The surface in question lies on thioredoxin domain-containing protein 17 from Lymnaeoidea. It takes in the N-terminal tail, the β-strand that follows, and parts of nearby helices and loops. The binder is a nanobody of 121 residues, numbered sequentially along the chain rather than by an antibody scheme. Every structure and outcome here is computed, and none has experimental support.

Target sequence: MNMVRTISVHGYEALTKALSGIQGSVYILFSGSQDEYGVSWCPDCVKAEPVINKNLEKAPSDATFIHCHVGDRNYWKKQDNEFRKDPKFLVKCVPTLLKFGSPQRLEEEQLFKDDLIQMMFEED

Starting nanobody: QVQLVESGGGLVQAGGSLRLSCAASGFTVSNSDAHWYRQAPGKEREWVAAIYGSRGVTHYADSVKGRFTISRDNAKNTVYLQMNSLKPEDTAVYYCNVQGLVEYGISIRYWGQGTQVTVSS

The predicted pose of the binder on its target:
Amino acid sequence: MNMVRTISVHGYEALTKALSGIQGSVYILFSGSQDEYGVSWCPDCVKAEPVINKNLEKAPSDATFIHCHVGDRNYWKKQDNEFRKDPKFLVKCVPTLLKFGSPQRLEEEQLFKDDLIQMMFEED
Amino acid sequence: QVQLVESGGGLVQAGGSLRLSCAASGFTVSNSDAHWYRQAPGKEREWVAAIYGSRGVTHYADSVKGRFTISRDNAKNTVYLQMNSLKPEDTAVYYCNVQGLVEYGISIRYWGQGTQVTVSS
């Protein structure tokens, strides 16, 4: 059984709402949103998700994992979108996995690597 | 109150079949993403199958492709895993995982308690 609290949010407002009141370590995965068939427009996000999910049990026991669906491809490509602008996130690409409040992050192909994900969950 | 109750596990001889059920209450599965996972003793949990979106697009792990089928019955609010041509390597506790909406734009993943499948040679 996965011990880490797992939340999915759709869009910037839902992310900011979900972040309020969370205690403990927070990790956020930013991914391209899914279509009506459940397929993300972001192929690397589709590839990364099972690798990340496999390693969630290695996160701190008080951690919260947030899977943030950033929006459709058109929204994401706008360089002035909220995820790219907000100094708390400054997301440049998807997929991105970051530790909230820390400079620690993994981007794109790094998220296909079990050892990098494990190291990120096991660091202070 | 959300509940997921798995059933349908048991002991079966190699080559046999079982159908696992995951009945949901407290939310509707018709458009929810659903997954099956399994965990054998002393091994890491592994993903088995998924069904996504309103159209029900399915995906499978290579180890079960062609033998297992995930499906949904919206009228019964239930997710299924049909397992055919079972092998001793399929022995594990099987867990369903269904994503349920709790607030606009915010969903939580719910897990069942698991059902044991044992495949004898």

Each variant carries one nanobody mutation and is compared with the parent sequence, the best design up to that point.

Problem. The starting nanobody has no reliably modelled pose, so Val57 in CDR2 has no known partner. Does V57D give better predicted affinity than the parent sequence?

Solution. No, poorer predicted affinity. The variant also lacks a dependable pose, so no contact explains the loss.

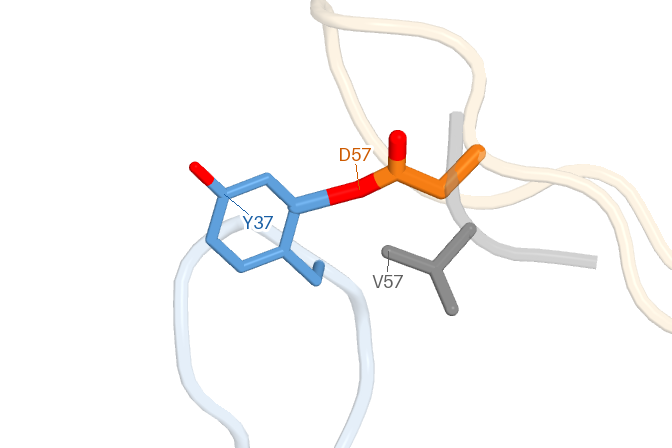
V57D near target Tyr37, with the old side chain gray, the new one orange and target residues blue, as in all the close-ups. Throughout, dashed lines are the polar contacts of just the one model drawn; some don't hold up in repeat predictions, and the text doesn't count them.

Problem. Ser107 in CDR3 likewise has no assigned contact. May I ask whether S107G is bad news for predicted binding?

Solution. Yes, it is bad news. The placement stays uncertain, and glycine may simply loosen the loop further.

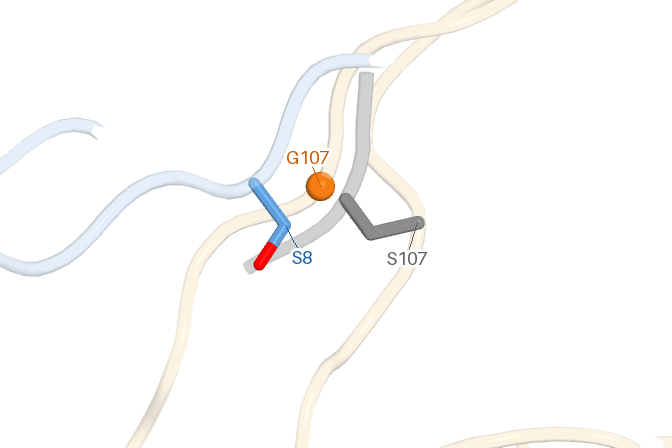
S107G near target Ser8.

Problem. Return to Val57, still without a defined partner. Could you tell me whether V57I weakens or strengthens the modelled grip?

Solution. Neither, the modelled grip is essentially unchanged. Ile57 does settle against target Tyr37, a natural partner for a hydrocarbon side chain, but this brings no clear gain and the parent sequence stays.

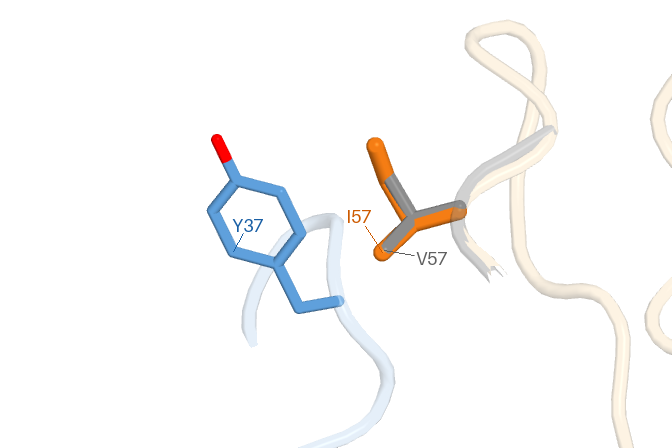
V57I near target Tyr37, with the two designs superposed.

Problem. Consider D33S, which removes a CDR1 charge whose contacts are unknown. Does it raise, lower or preserve predicted binding?

Solution. It lowers predicted binding. With neither design reliably placed, the cause remains open.

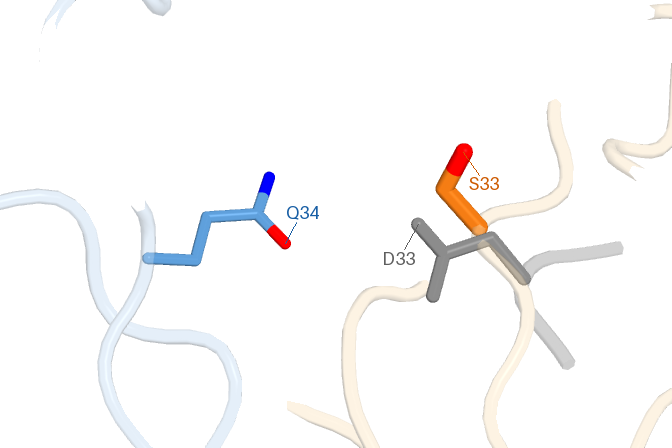
D33S near target Gln34.

Problem. Glu103 in CDR3 has no established partner either. Does E103Q improve on the predicted affinity of the parent sequence?

Solution. No, predicted affinity is poorer, and the pose is still unresolved. Glutamine keeps the shape of glutamate without its charge, which suggests that the charge is useful.

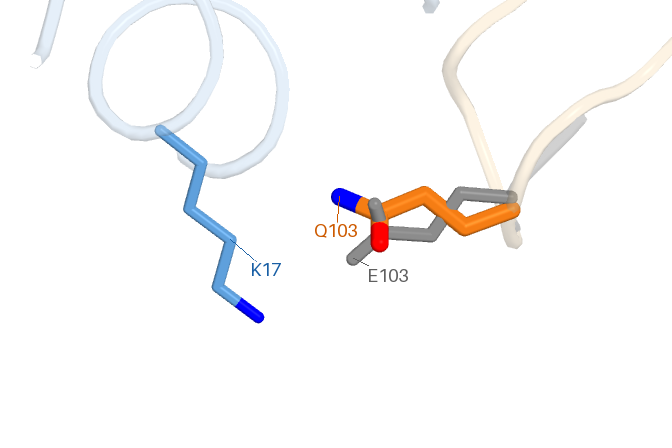
E103Q near target Lys17.

Problem. Gly105 in CDR3 has no side chain and no assigned contact. Is G105T bad news for predicted binding?

Solution. Yes, it is bad news. No trustworthy pose emerges. The branched threonine may restrict the loop in an unhelpful way.

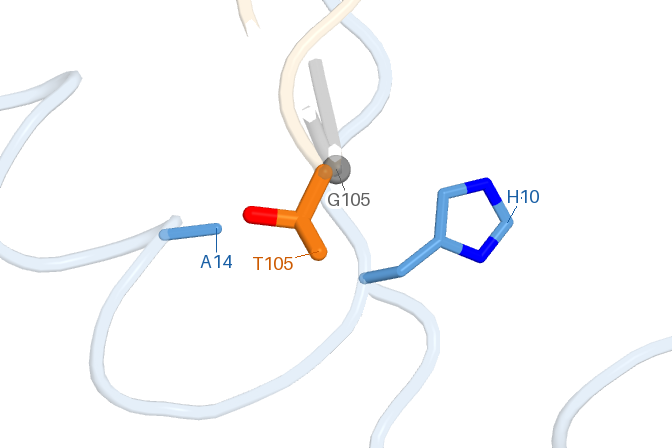
G105T near target His10 and Ala14.

Problem. Take the same unplaced Gly105. Does G105N weaken or strengthen the modelled grip?

Solution. It strengthens the modelled grip greatly, and this variant becomes the parent sequence. The nanobody now has a credible pose, in which Asn105 rests against target His10 and their backbones form a hydrogen bond. With nanobody Ser107 bonded likewise to target Ser8, CDR3 lies along the target's strand. Asparagine probably suits both the local bend and the surface of His10.

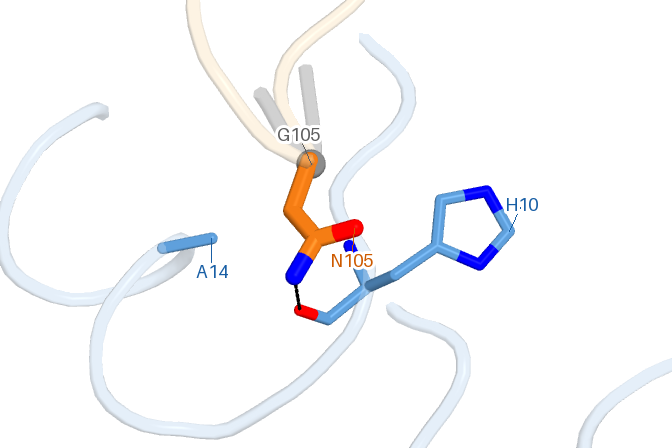
G105N near target His10 and Ala14.

Problem. Consider S107R, at the serine whose backbone bonds to target Ser8. Does it raise, lower or preserve predicted binding?

Solution. It lowers predicted binding sharply, and the defined pose is lost. A long, charged side chain may not fit where the two backbones come so close.

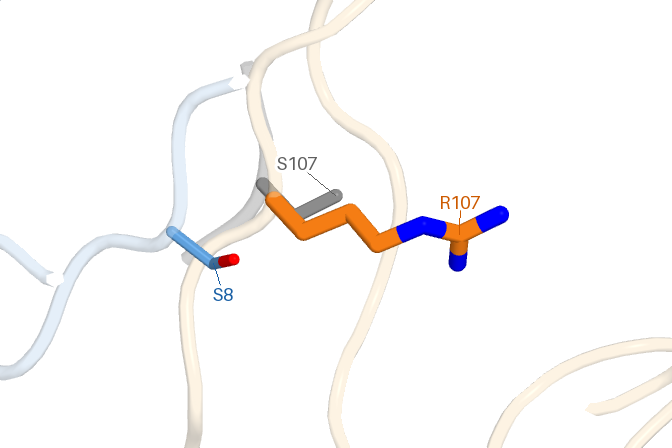
S107R near target Ser8.

Problem. S107N makes a smaller change at that same link to target Ser8. Does it give better predicted affinity than the parent sequence?

Solution. No, poorer predicted affinity. The backbone bond to Ser8 survives, so the contacts do not explain the drop. Even a modest increase in size may be awkward here.

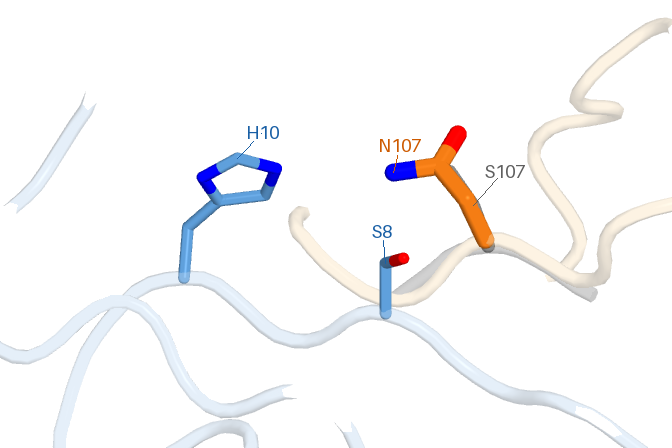
S107N near target Ser8 and His10.

Problem. In the current parent sequence, Val57 lies against target Tyr37. May I ask whether V57E is bad news for predicted binding?

Solution. Yes, it is bad news. The new glutamate keeps no lasting contact with the target. A carboxylate presumably prefers water to the aromatic ring that valine covers.

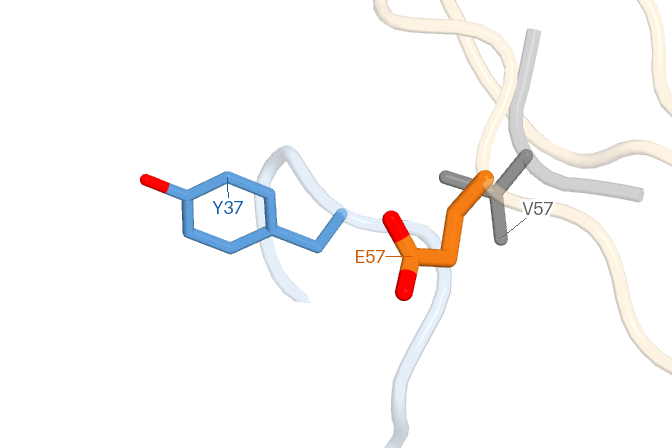
V57E near target Tyr37.

Problem. S107G returns, now that Ser107 has a backbone bond to target Ser8. Does it weaken or strengthen the modelled grip?

Solution. It weakens the modelled grip severely, and the nanobody no longer docks convincingly. Glycine can make the same backbone bond, but its flexibility probably makes an extended strand harder to hold. Serine thus outperforms both smaller and larger replacements.

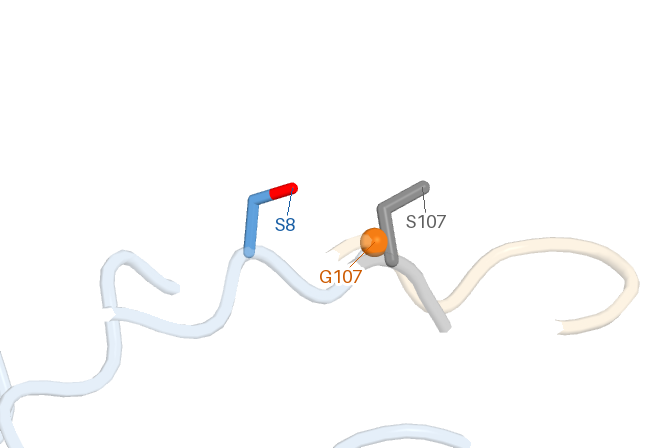
S107G near target Ser8.

Problem. Consider Y52R in CDR2, where the tyrosine only grazes target Gly38. Does it raise, lower or preserve predicted binding?

Solution. It raises predicted binding, and the variant becomes the parent sequence. Arg52 forms a salt bridge with target Glu49, while nanobody Ser54 and Arg55 gain backbone hydrogen bonds to target Glu36. The long, positive side chain seems to anchor CDR2 to an acidic patch, helping its neighbours settle.

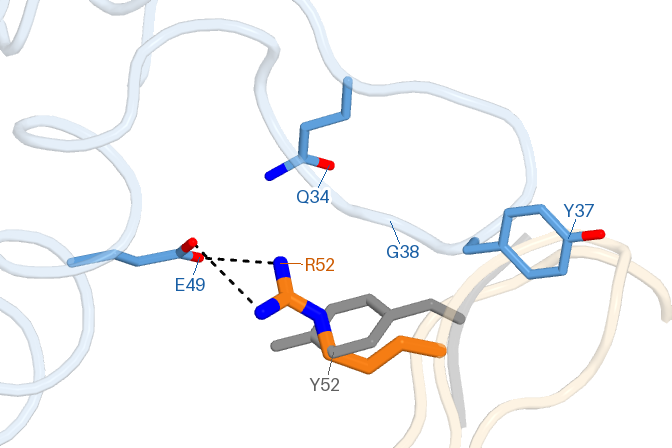
Y52R near target Gln34, Tyr37, Gly38 and Glu49.

Problem. Asn105 rests on target His10 and bonds to its backbone. Does N105Y give better predicted affinity than the parent sequence?

Solution. No, far poorer predicted affinity, with no reliable pose left. An aromatic ring can stack on histidine in principle, but tyrosine may be too bulky for this spot.

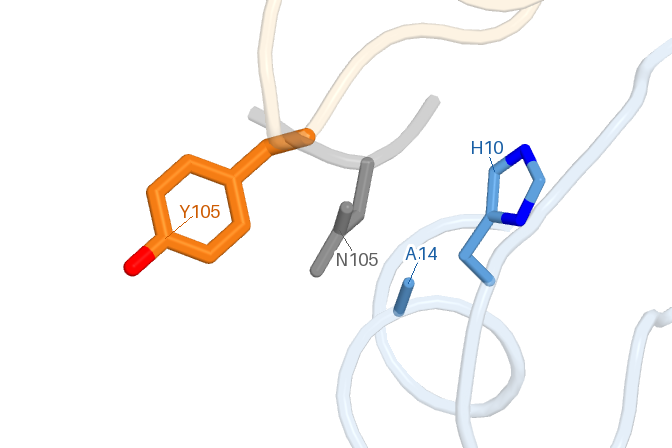
N105Y near target His10 and Ala14, with the two designs superposed.

Problem. Val57 still touches target Tyr37, with Asn105 and Arg52 now present in the nanobody. Is V57I bad news for predicted binding in this setting?

Solution. Yes, this time it is bad news. Ile57 still meets Tyr37, and nanobody Asn105 even gains a hydrogen bond to the backbone of target His10, so the contacts do not account for the loss. A mutation that is neutral in one background can carry a cost in another.

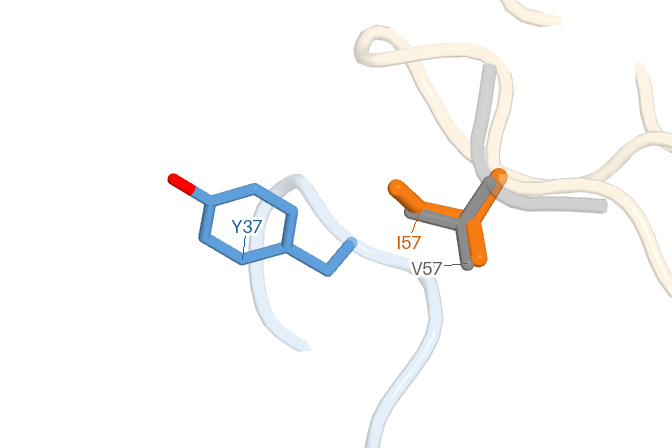
V57I near target Tyr37.

Problem. N105D keeps nearly the same shape at the contact with target His10. Could you tell me whether it weakens or strengthens the modelled grip?

Solution. It weakens the modelled grip greatly, and the pose becomes uncertain. Aspartate adds a negative charge and lacks the amide's hydrogen bond donor. Together with the glycine, threonine and tyrosine results, this suggests that the position needs both the shape of asparagine and its neutral amide.

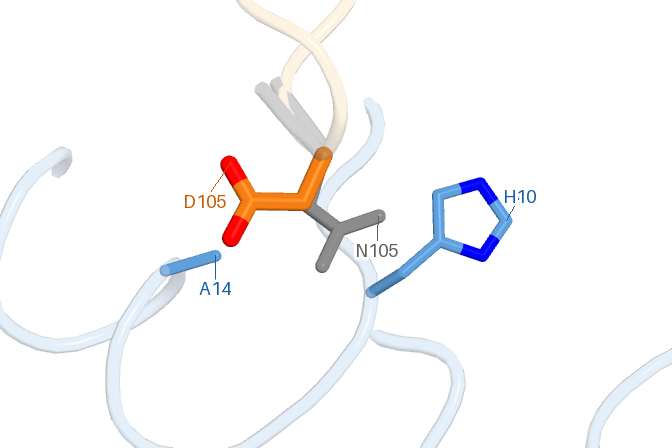
N105D near target His10 and Ala14.

Problem. Consider Q99L in CDR3, where the glutamine makes a hydrogen bond to target Ser8. Does it raise, lower or preserve predicted binding?

Solution. It raises predicted binding, and the variant becomes the parent sequence. Leu99 packs against Ser8, and in the framework nanobody Arg45 gains a salt bridge with target Glu57. The hydrogen bond may have barely repaid the cost of taking glutamine out of water, whereas leucine is cheap to bury. The new salt bridge may also contribute.

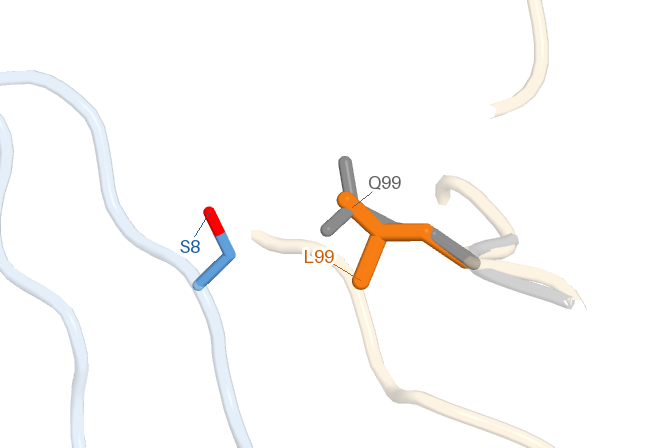
Q99L near target Ser8.

Problem. Ile106 in CDR3 nestles among target Val9, Ala14 and Lys17. Does I106K give better predicted affinity than the parent sequence?

Solution. No, poorer predicted affinity. The nanobody adopts a different pose, with Lys106 against target Leu90. The original site, largely nonpolar and bordered by a lysine, probably rejects a positive charge. The parent sequence stays.

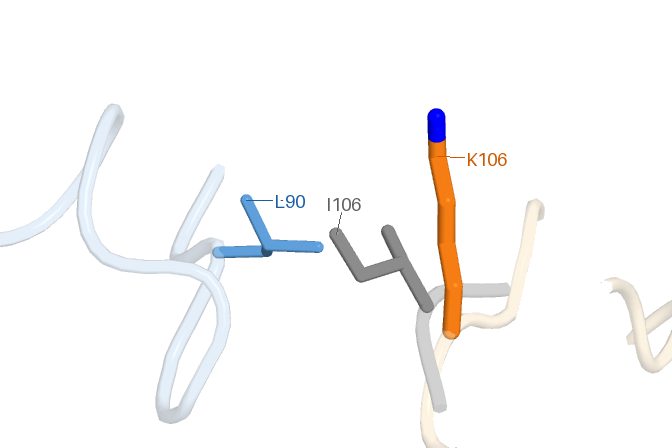
I106K near target Leu90, with the two designs superposed.

The best design overall is G105N+Y52R+Q99L. It has a confidently modelled interface and is predicted to bind far better than the starting nanobody.

Final nanobody: QVQLVESGGGLVQAGGSLRLSCAASGFTVSNSDAHWYRQAPGKEREWVAAIRGSRGVTHYADSVKGRFTISRDNAKNTVYLQMNSLKPEDTAVYYCNVLGLVEYNISIRYWGQGTQVTVSS

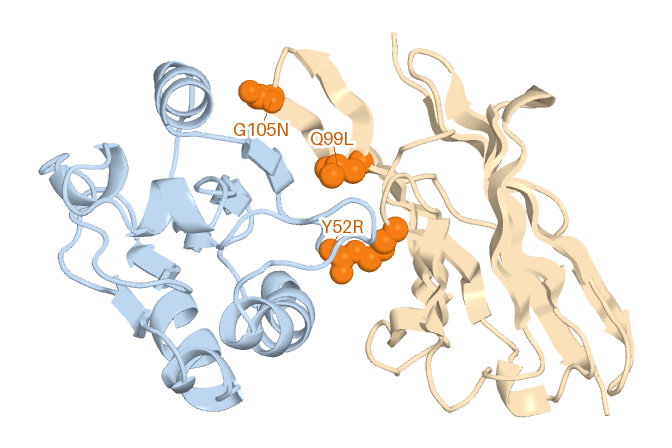
The whole final complex, with the target pale blue, the nanobody pale orange and the side chains that differ from the start as orange spheres.

What does this target want from a binder? The predictions favor, above all, a CDR3 that pairs with its N-terminal strand, with the backbones of nanobody Asn105, Ser107 and Arg109 bonded to target His10, Ser8 and Thr6 respectively. Side chains matter even at these backbone contacts: position 105 favors asparagine, and position 107 a small serine. Hydrophobic Ile106 fits between the target's strand and helix, and Leu99 covers target Ser8. Nanobody Glu103 forms a salt bridge with target Lys17, which may explain the earlier cost of removing its charge.

In CDR2, the predictions favor a positive Arg52 reaching target Glu49, backbone bonds from Ser54 and Arg55 to target Glu36, and a compact, nonpolar Val57 on target Tyr37. The framework completes the interface, with Arg45, Tyr95 and Trp111 covering the target's Met1 and Met3 between them, and Arg45 pairing with target Glu57. Nanobody Glu44 sits near that same negative charge, a possible repulsion that no variant tests.

The predictions argue against acidic residues at nanobody positions 57 and 105, threonine or a bulky ring at 105, lysine at 106, and either glycine or larger side chains at 107.